# Designing a minibinder against ribonuclease VapC

A helical methionine lay at the heart of this site on the ribonuclease VapC, among leucines, isoleucine and alanines, with charged residues around the rim. The binder was a three-helix protein of 66 residues. All structures and changes in binding described here were computed, and none was measured.

Target: MIVLDTAIVMELIRPEPHRQVMQWLDMQDANQLALTAVTVTELFSAVQALPDPQRQRRVQEALLALLNEEFAERLLPFDAHCALRAAALQADHRRQGVSLDQATLYTAAICLHHQAQLATRQPLDFAHCGLVTVNPWGEQGKPRFHEEAAEYFVMSRK

Starting binder: MGLSRAVREFRERYGDQADYRSLITPIVKNKYKAKLAEMRAAGASEEEERELYREFLRELRERLNN

Co-folded model of the target and the binder:
């Protein structure tokens, strides 16, 4: 299972998407691709920023239809199991003098709960979360395991 | 294979550059704001905040260009 972050979904709907990212997506088994509830929140919150209410409604309906068609049973919730993982992950980061933003924390917790890889444009945001990440824009989308890469910069603050 | 008819239909009907810019801008901006808030709570230096801002501007420019 590979969780796609919000940046990947935005590239999907981009008028002229990045060729390398689309090639990477075409290589994947569609049944192995998932989204998180965090990404759903971010996408539909962005729709609320559209200035025209009629256009906003049409874009919202189309985006929901796209997500349901492509990701139906693979929209991963933030449930109680994810919450326990998020709490432990946050405590671990805070002991190292690091604080993750909530979206990053919850996305990481969902991925850990499902033993999923994360496709992201910003792999360093997840560098010490114990995830395998892939950046479709870089290194031809090869998976990387990040455990302590971010400690190099962030840990020095304490 | 190939991402579906729904993706192609979305791009054909709603893949307008103005709609993309209106969707991506708050996503990138809210991510920056969330990171900045956590960075400040952790006691970030002014230089670290300036570097985050430069990263935000690069991200926004890259996502809006094309």
């Amino acid at each position: 299972m590979i969780v796609l972050d919000t940046a990947i979904v935005m590239e999907l709907i981009r008028p002229e998407p990045h060729r390398q990212v689309m090639q990477w997506l075409d290589m994947q088994d569609a049944n192995q691709l998932a989204l998180t509830a965090v990404t759903v929140t971010e996408l539909f919150s962005a729709v609320q920023a559209l200035p025209d209410p009629q256009r906003q409604r049409r874009v919202q309906e189309a985006l929901l239809a796209l997500l349901n068609e492509e990701f139906a049973e693979r929209l991963l919730p933030f449930d109680a199991h994810c919450a326990l993982r998020a709490a432990a992950l946050q405590a671990d980061h805070r002991r190292q003098g690091v604080s993750l933003d909530q979206a990053t924390l919850y996305t990481a917790a969902i991925c850990l709960h499902h033993q999923a890889q994360l496709a992201t444009r910003q792999p360093l945001d997840f560098a010490h979360c114990g995830l395998v990440t892939v950046n479709p824009w870089g290194e031809q989308g090869k998976p990387r395991f990040h455990e302590e890469a971010a400690e190099y910069f962030v840990m020095s603050r304490k | 294979m190939g991402l579906s008819r729904a993706v192609r239909e979305f791009r054909e009907r709603y893949g307008d550059q103005a709609d993309y810019r209106s969707l991506i801008t708050p996503i990138v901006k809210n991510k920056y704001k969330a990171k900045l808030a956590e960075m400040r709570a952790a006691g970030a230096s002014e230089e670290e905040e300036r570097e985050l801002y430069r990263e935000f501007l690069r991200e926004l420019r890259e996502r809006l260009n094309n």

Each design was made by mutating the reference, the best binder up to that point, and was compared with it. Mutations always refer to the binder, and the starting binder was the first reference.

## 1. R11->L/A41->E

With R11->L/A41->E, predicted affinity decreased sharply. Binder R11 had hydrogen-bonded to the backbone of target L12 and lain against target I13 and P17, whereas A41 had no stable contact. Leucine's side chain cannot make that bond, a possible cause, but the variant could not be placed reliably.

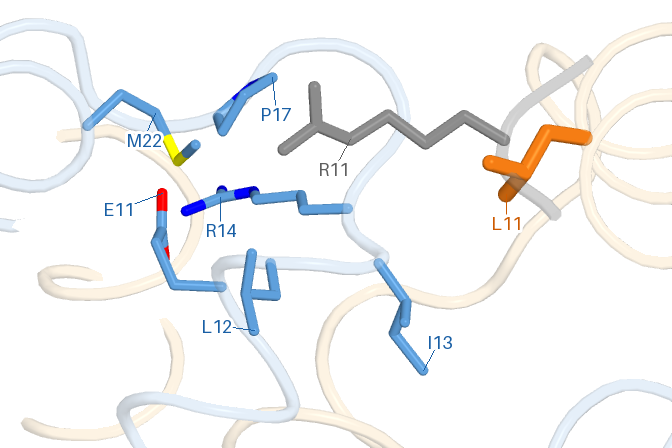
R11->L overlaid on the reference pose near target L12, I13 and P17, with the old side chain gray, the new one orange and target residues blue. Each close-up shows one of several predicted models, with close polar atoms joined by dashes; the discussion ignores those that don't recur across predictions.

## 2. D16->Q/I27->N

D16->Q/I27->N brought a large decrease in predicted affinity, and no dependable pose. The binder's loop residue D16 had only grazed the target, but I27, in helix 2, had rested on target T6, M10 and A46. A polar amide probably suited that largely nonpolar patch poorly.

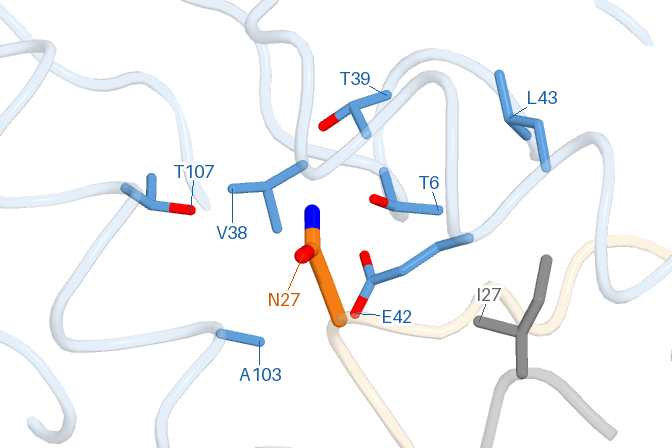
I27->N overlaid on the reference pose, with target T6, E42 and L43.

## 3. F10->L/D19->G/E48->D/L64->D

Predicted affinity decreased with F10->L/D19->G/E48->D/L64->D. At binder position 10, leucine kept target I13, A62 and L66 but no longer reached L63. Salt bridges to target R55 and R157 vanished at positions 19 and 48, and those to target R121 were lost elsewhere. A new backbone hydrogen bond between binder D64 and target R14 apparently could not compensate.

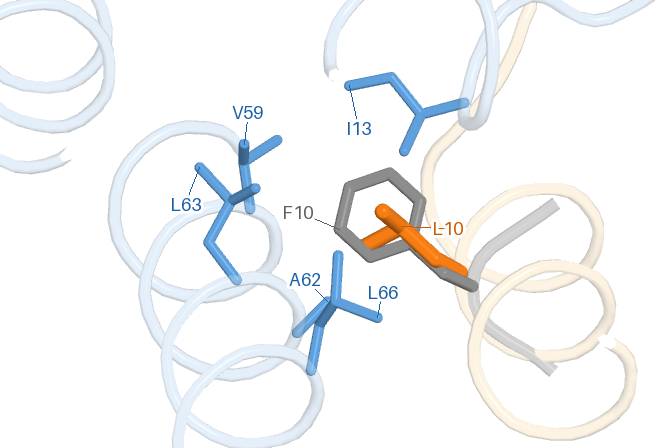
F10->L among target I13, A62, L63 and L66.

## 4. K31->G/E62->D

K31->G/E62->D decreased predicted affinity steeply, leaving the pose uncertain. Binder K31 and E62 had formed salt bridges with target D125 and R121, respectively. Glycine removes the charge and can weaken a helix, while aspartate has less reach than glutamate. Either could have mattered.

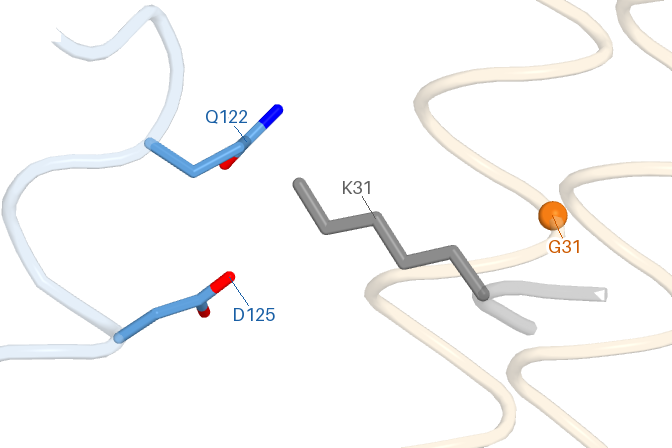
K31->G overlaid on the reference pose, beside target Q122 and D125.

## 5. S22->K/L23->F

For S22->K/L23->F, the decrease in predicted affinity was large, and no convincing complex emerged. Binder S22 had merely brushed target L50, while L23 had nestled among target M10, A46, V47 and L50. A rigid aromatic ring may have been too bulky there.

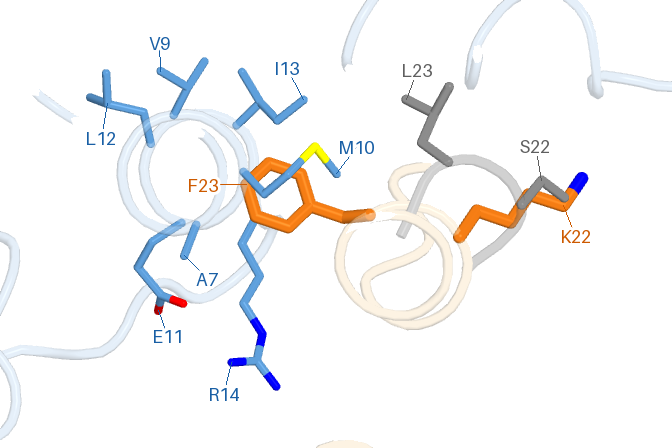
S22->K/L23->F overlaid on the reference pose, with target M10, I13 and R14.

## 6. L3->V/L23->W

L3->V/L23->W also decreased predicted affinity greatly. Binder L3, in the opening loop, had touched target L25. Tryptophan put a still larger ring at position 23, again suggesting crowding, although the pose was unreliable and the valine may have contributed.

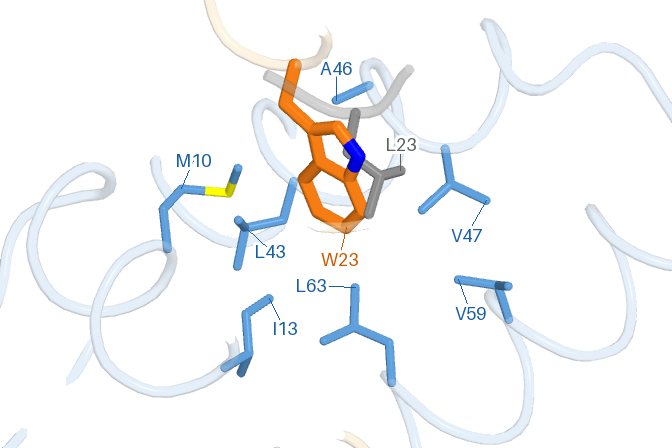
L23->W with target M10, A46, V47 and L63.

## 7. Y14->E/K35->E

Predicted affinity decreased heavily with Y14->E/K35->E, and the binder's placement became doubtful. Its Y14 had leaned on target R58 and A62, and its K35 had paired with target D125. The mutations put a charge on a packing surface and an acid opposite an acid, both plausible costs.

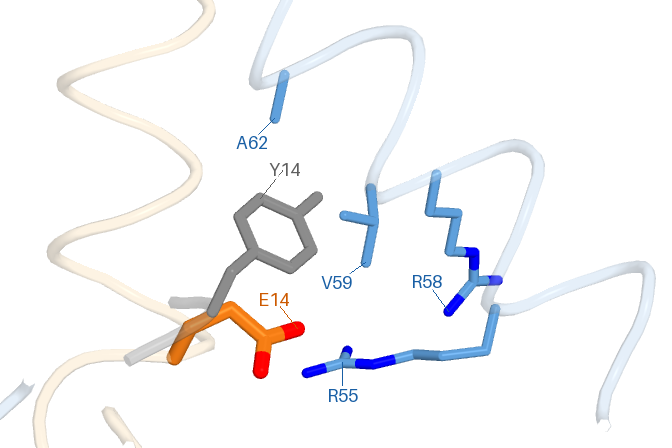
Y14->E overlaid on the reference pose, near target R55, R58, V59 and A62.

## 8. S4->V/I27->E

S4->V/I27->E gave a large decrease in predicted affinity, with no trustworthy pose. Binder S4 had lacked a lasting contact, so suspicion fell on position 27, facing target M10 and A46. Burying a carboxylate is costly, and both polar replacements there had now accompanied large losses.

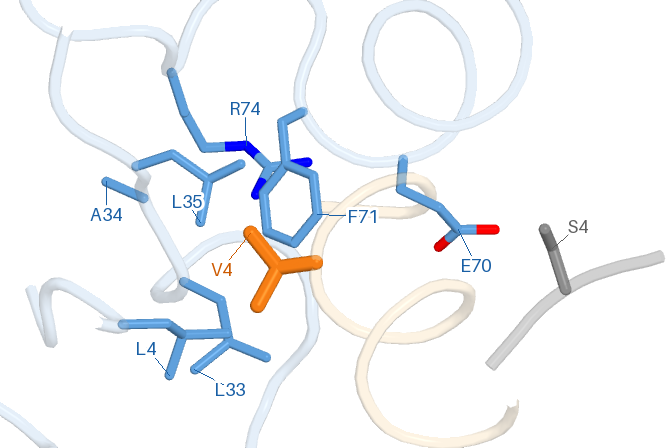
S4->V overlaid on the reference pose, near target L33, E70 and F71.

## 9. G2->A/E38->A

With G2->A/E38->A, predicted affinity increased, and this design became the reference. Binder position 2 had no stable contact before or after. E38, in helix 2, had hydrogen-bonded to target S99 and pressed against L100 and D101; alanine kept only D101, while binder A42 gained target V98. Removing an acid beside D101 may have eased repulsion, though the mutations were not tested separately.

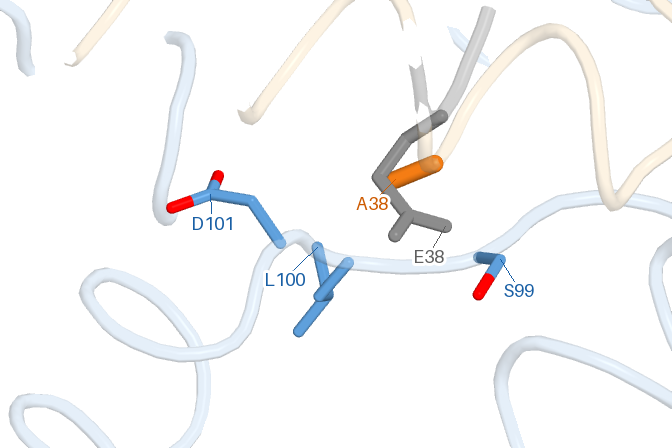
E38->A beside target S99, L100 and D101.

## 10. R13->V/Y14->L/Y20->W/K31->R

Predicted affinity increased with R13->V/Y14->L/Y20->W/K31->R, and all four mutations were carried forward. Where binder R13 had made no steady contact, valine settled against target R58, V59 and A62. Binder Y14 had covered that surface; its replacement instead made a backbone hydrogen bond to target R55.

Binder W20 kept tyrosine's contacts with target M10, R14 and P15, and added I13 and a hydrogen bond to the M10 backbone. Binder R31 exchanged lysine's partner, target D125, for a salt bridge with E42 and contact with A103. Closer packing and new polar bonds could both have helped, but no single mutation could be credited.

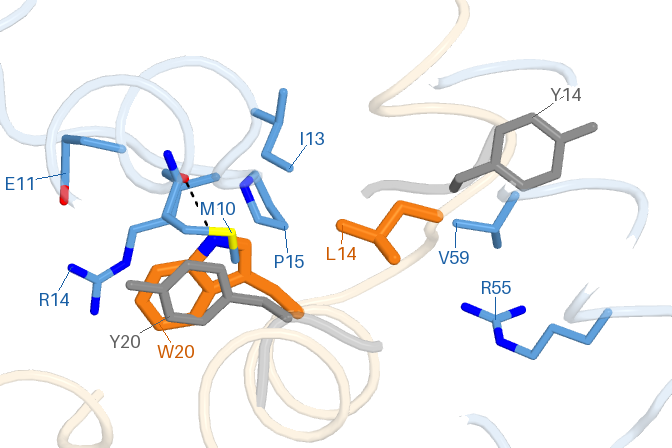
Y20->W and Y14->L with target M10, I13, R14, P15 and R55.

## 11. V7->I/R11->K

V7->I/R11->K left predicted affinity about the same, and the reference stood. At binder position 7, isoleucine extended from target L12 to L66 and E70. Lysine at 11 lost target P17 but preserved the hydrogen bonds to the backbone of L12 and R14, suggesting that either long, basic donor could serve.

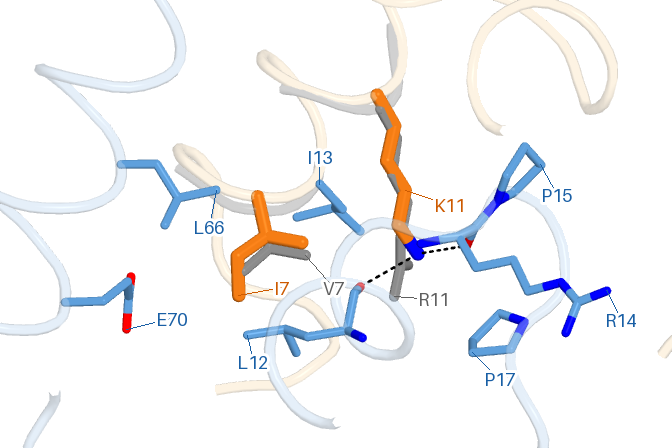
R11->K and V7->I with target L12, R14, P17, L66 and E70.

## 12. F10->M/D16->A/W20->Y/A42->S

Predicted affinity barely moved with F10->M/D16->A/W20->Y/A42->S, which was not kept. Methionine at binder position 10 held target I13, A62 and L63 but lost V59 and L66, and position 16 gave up only a glancing touch. Binder Y20 reproduced tryptophan's contacts, and S42 added hydrogen bonds to target S99. Gains and losses may have balanced.

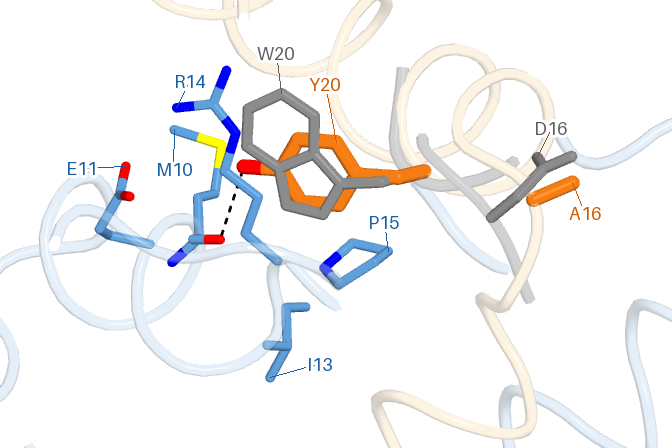
W20->Y and D16->A near target M10, I13, R14 and P15.

## 13. L23->I/E48->R/E55->L/R58->K

L23->I/E48->R/E55->L/R58->K made little difference to predicted affinity, so the reference stayed. Binder I23 kept target M10 and V47 and traded A46 for L50, consistent with a space suited to leucine-sized side chains. In helix 3, position 48 switched from target F145 to M155, while positions 55 and 58 were left without steady partners.

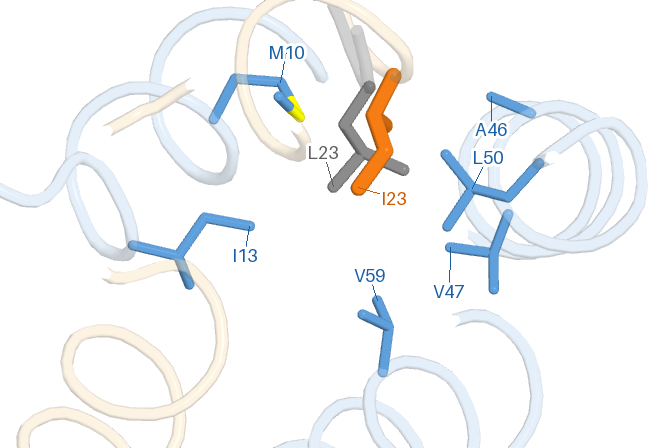
L23->I among target M10, A46, V47 and L50.

## 14. A42->F/E59->Y

A42->F/E59->Y decreased predicted affinity and was set aside. Phenylalanine at binder position 42 added target R94 and G97 to alanine's V98 and S99, while position 59 still only skimmed target Q122. Binder L23 lost target M10 and P26 lost A46, but other contacts appeared, and these changes did not clearly explain the result.

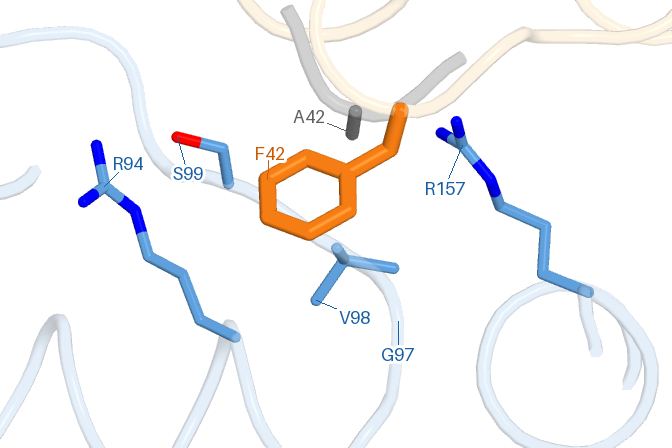
A42->F against target R94, G97, V98 and S99.

## 15. A2->S/R63->M

Predicted affinity increased with A2->S/R63->M, making this the new reference. Binder A2 had by now come to touch target M22 and bond through its backbone to D26. Serine kept both and added a side-chain hydrogen bond to D26. Methionine at 63 gave up a backbone hydrogen bond to target R14 but removed a positive charge near target R121. The added bond, reduced repulsion or both may have helped.

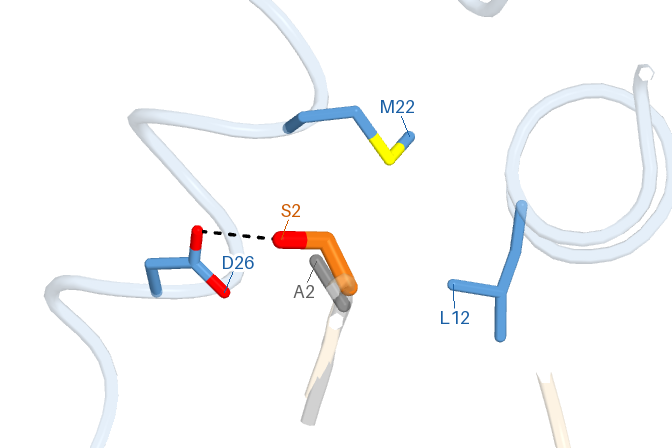
A2->S beside target L12, M22 and D26.

## 16. W20->Y/R31->G

W20->Y/R31->G decreased predicted affinity and was dropped. Binder Y20 retained the bond to the target M10 backbone, lost I13 and gained a hydrogen bond to R14. Glycine at 31 lost target E42 and A103, and the pose shifted, loosening the binder's opening loop from target M22 and D26. Since tyrosine had been tolerated in design 12, glycine was the likelier cause.

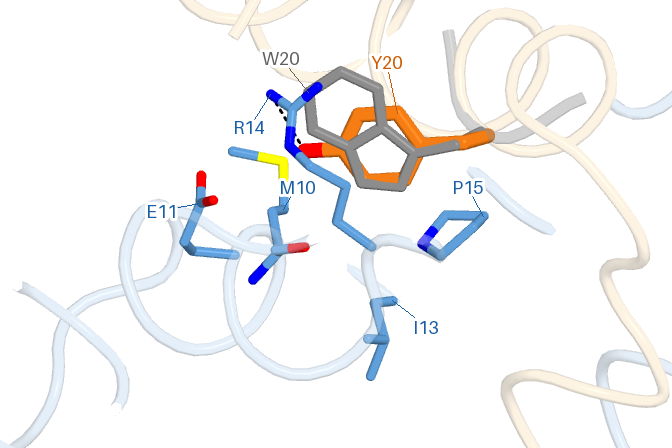
W20->Y near target M10, I13, R14 and P15.

## 17. S2->G/R31->G

With S2->G/R31->G, predicted affinity decreased drastically, and no credible pose remained. The mutations removed the binder's hydroxyl that had bonded to target D26 and the arginine that had paired with target E42. Every design with glycine at 31 had now lost ground, though always alongside another mutation.

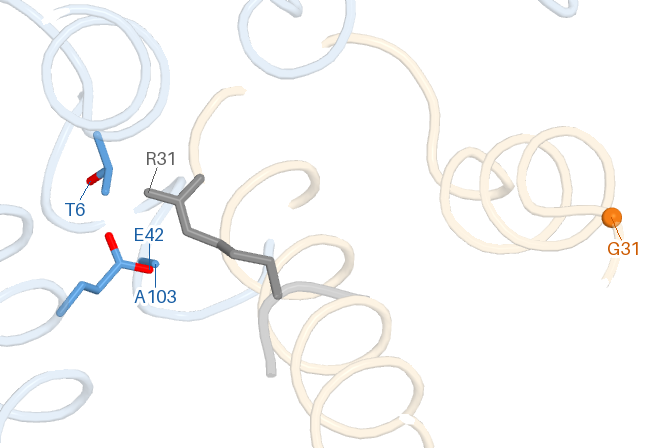
R31->G overlaid on the reference pose, near target T6, E42 and A103.

## What the predictions favored

Design 15 was the best overall, with a confidently modelled interface and a large increase in predicted affinity over the start. It carried G2->S/R13->V/Y14->L/Y20->W/K31->R/E38->A/R63->M.

Final binder: MSLSRAVREFREVLGDQADWRSLITPIVKNRYKAKLAAMRAAGASEEEERELYREFLRELREMLNN

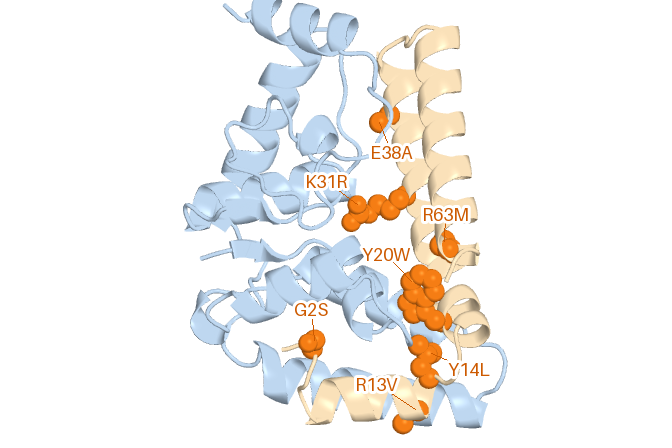
The final complex, with the target pale blue, the binder pale orange and side chains that differ from the start as orange spheres.

The predictions favored a nonpolar center. Binder F10 and V13 covered the area around target V59 and A62, while an aromatic at 20 and aliphatic side chains at 23 and 27 lay on the surface around target M10 and A46. Around this center, they favored a long, basic donor at binder position 11 for the backbone of target L12 and R14, arginine at 31 for target E42, lysine at 35 for target D125, and serine at 2 for target D26. Small residues at 38 and 42 suited the target's V98 to D101 loop, and a neutral residue at 63 avoided like charge near target R121.

They disfavored binders with aromatics at 23, polar residues at 27, glycine at 31, leucine at 11, acids at 14 and 35, or a bulky ring at 42. Because mutations always came in groups, each preference remained an inference.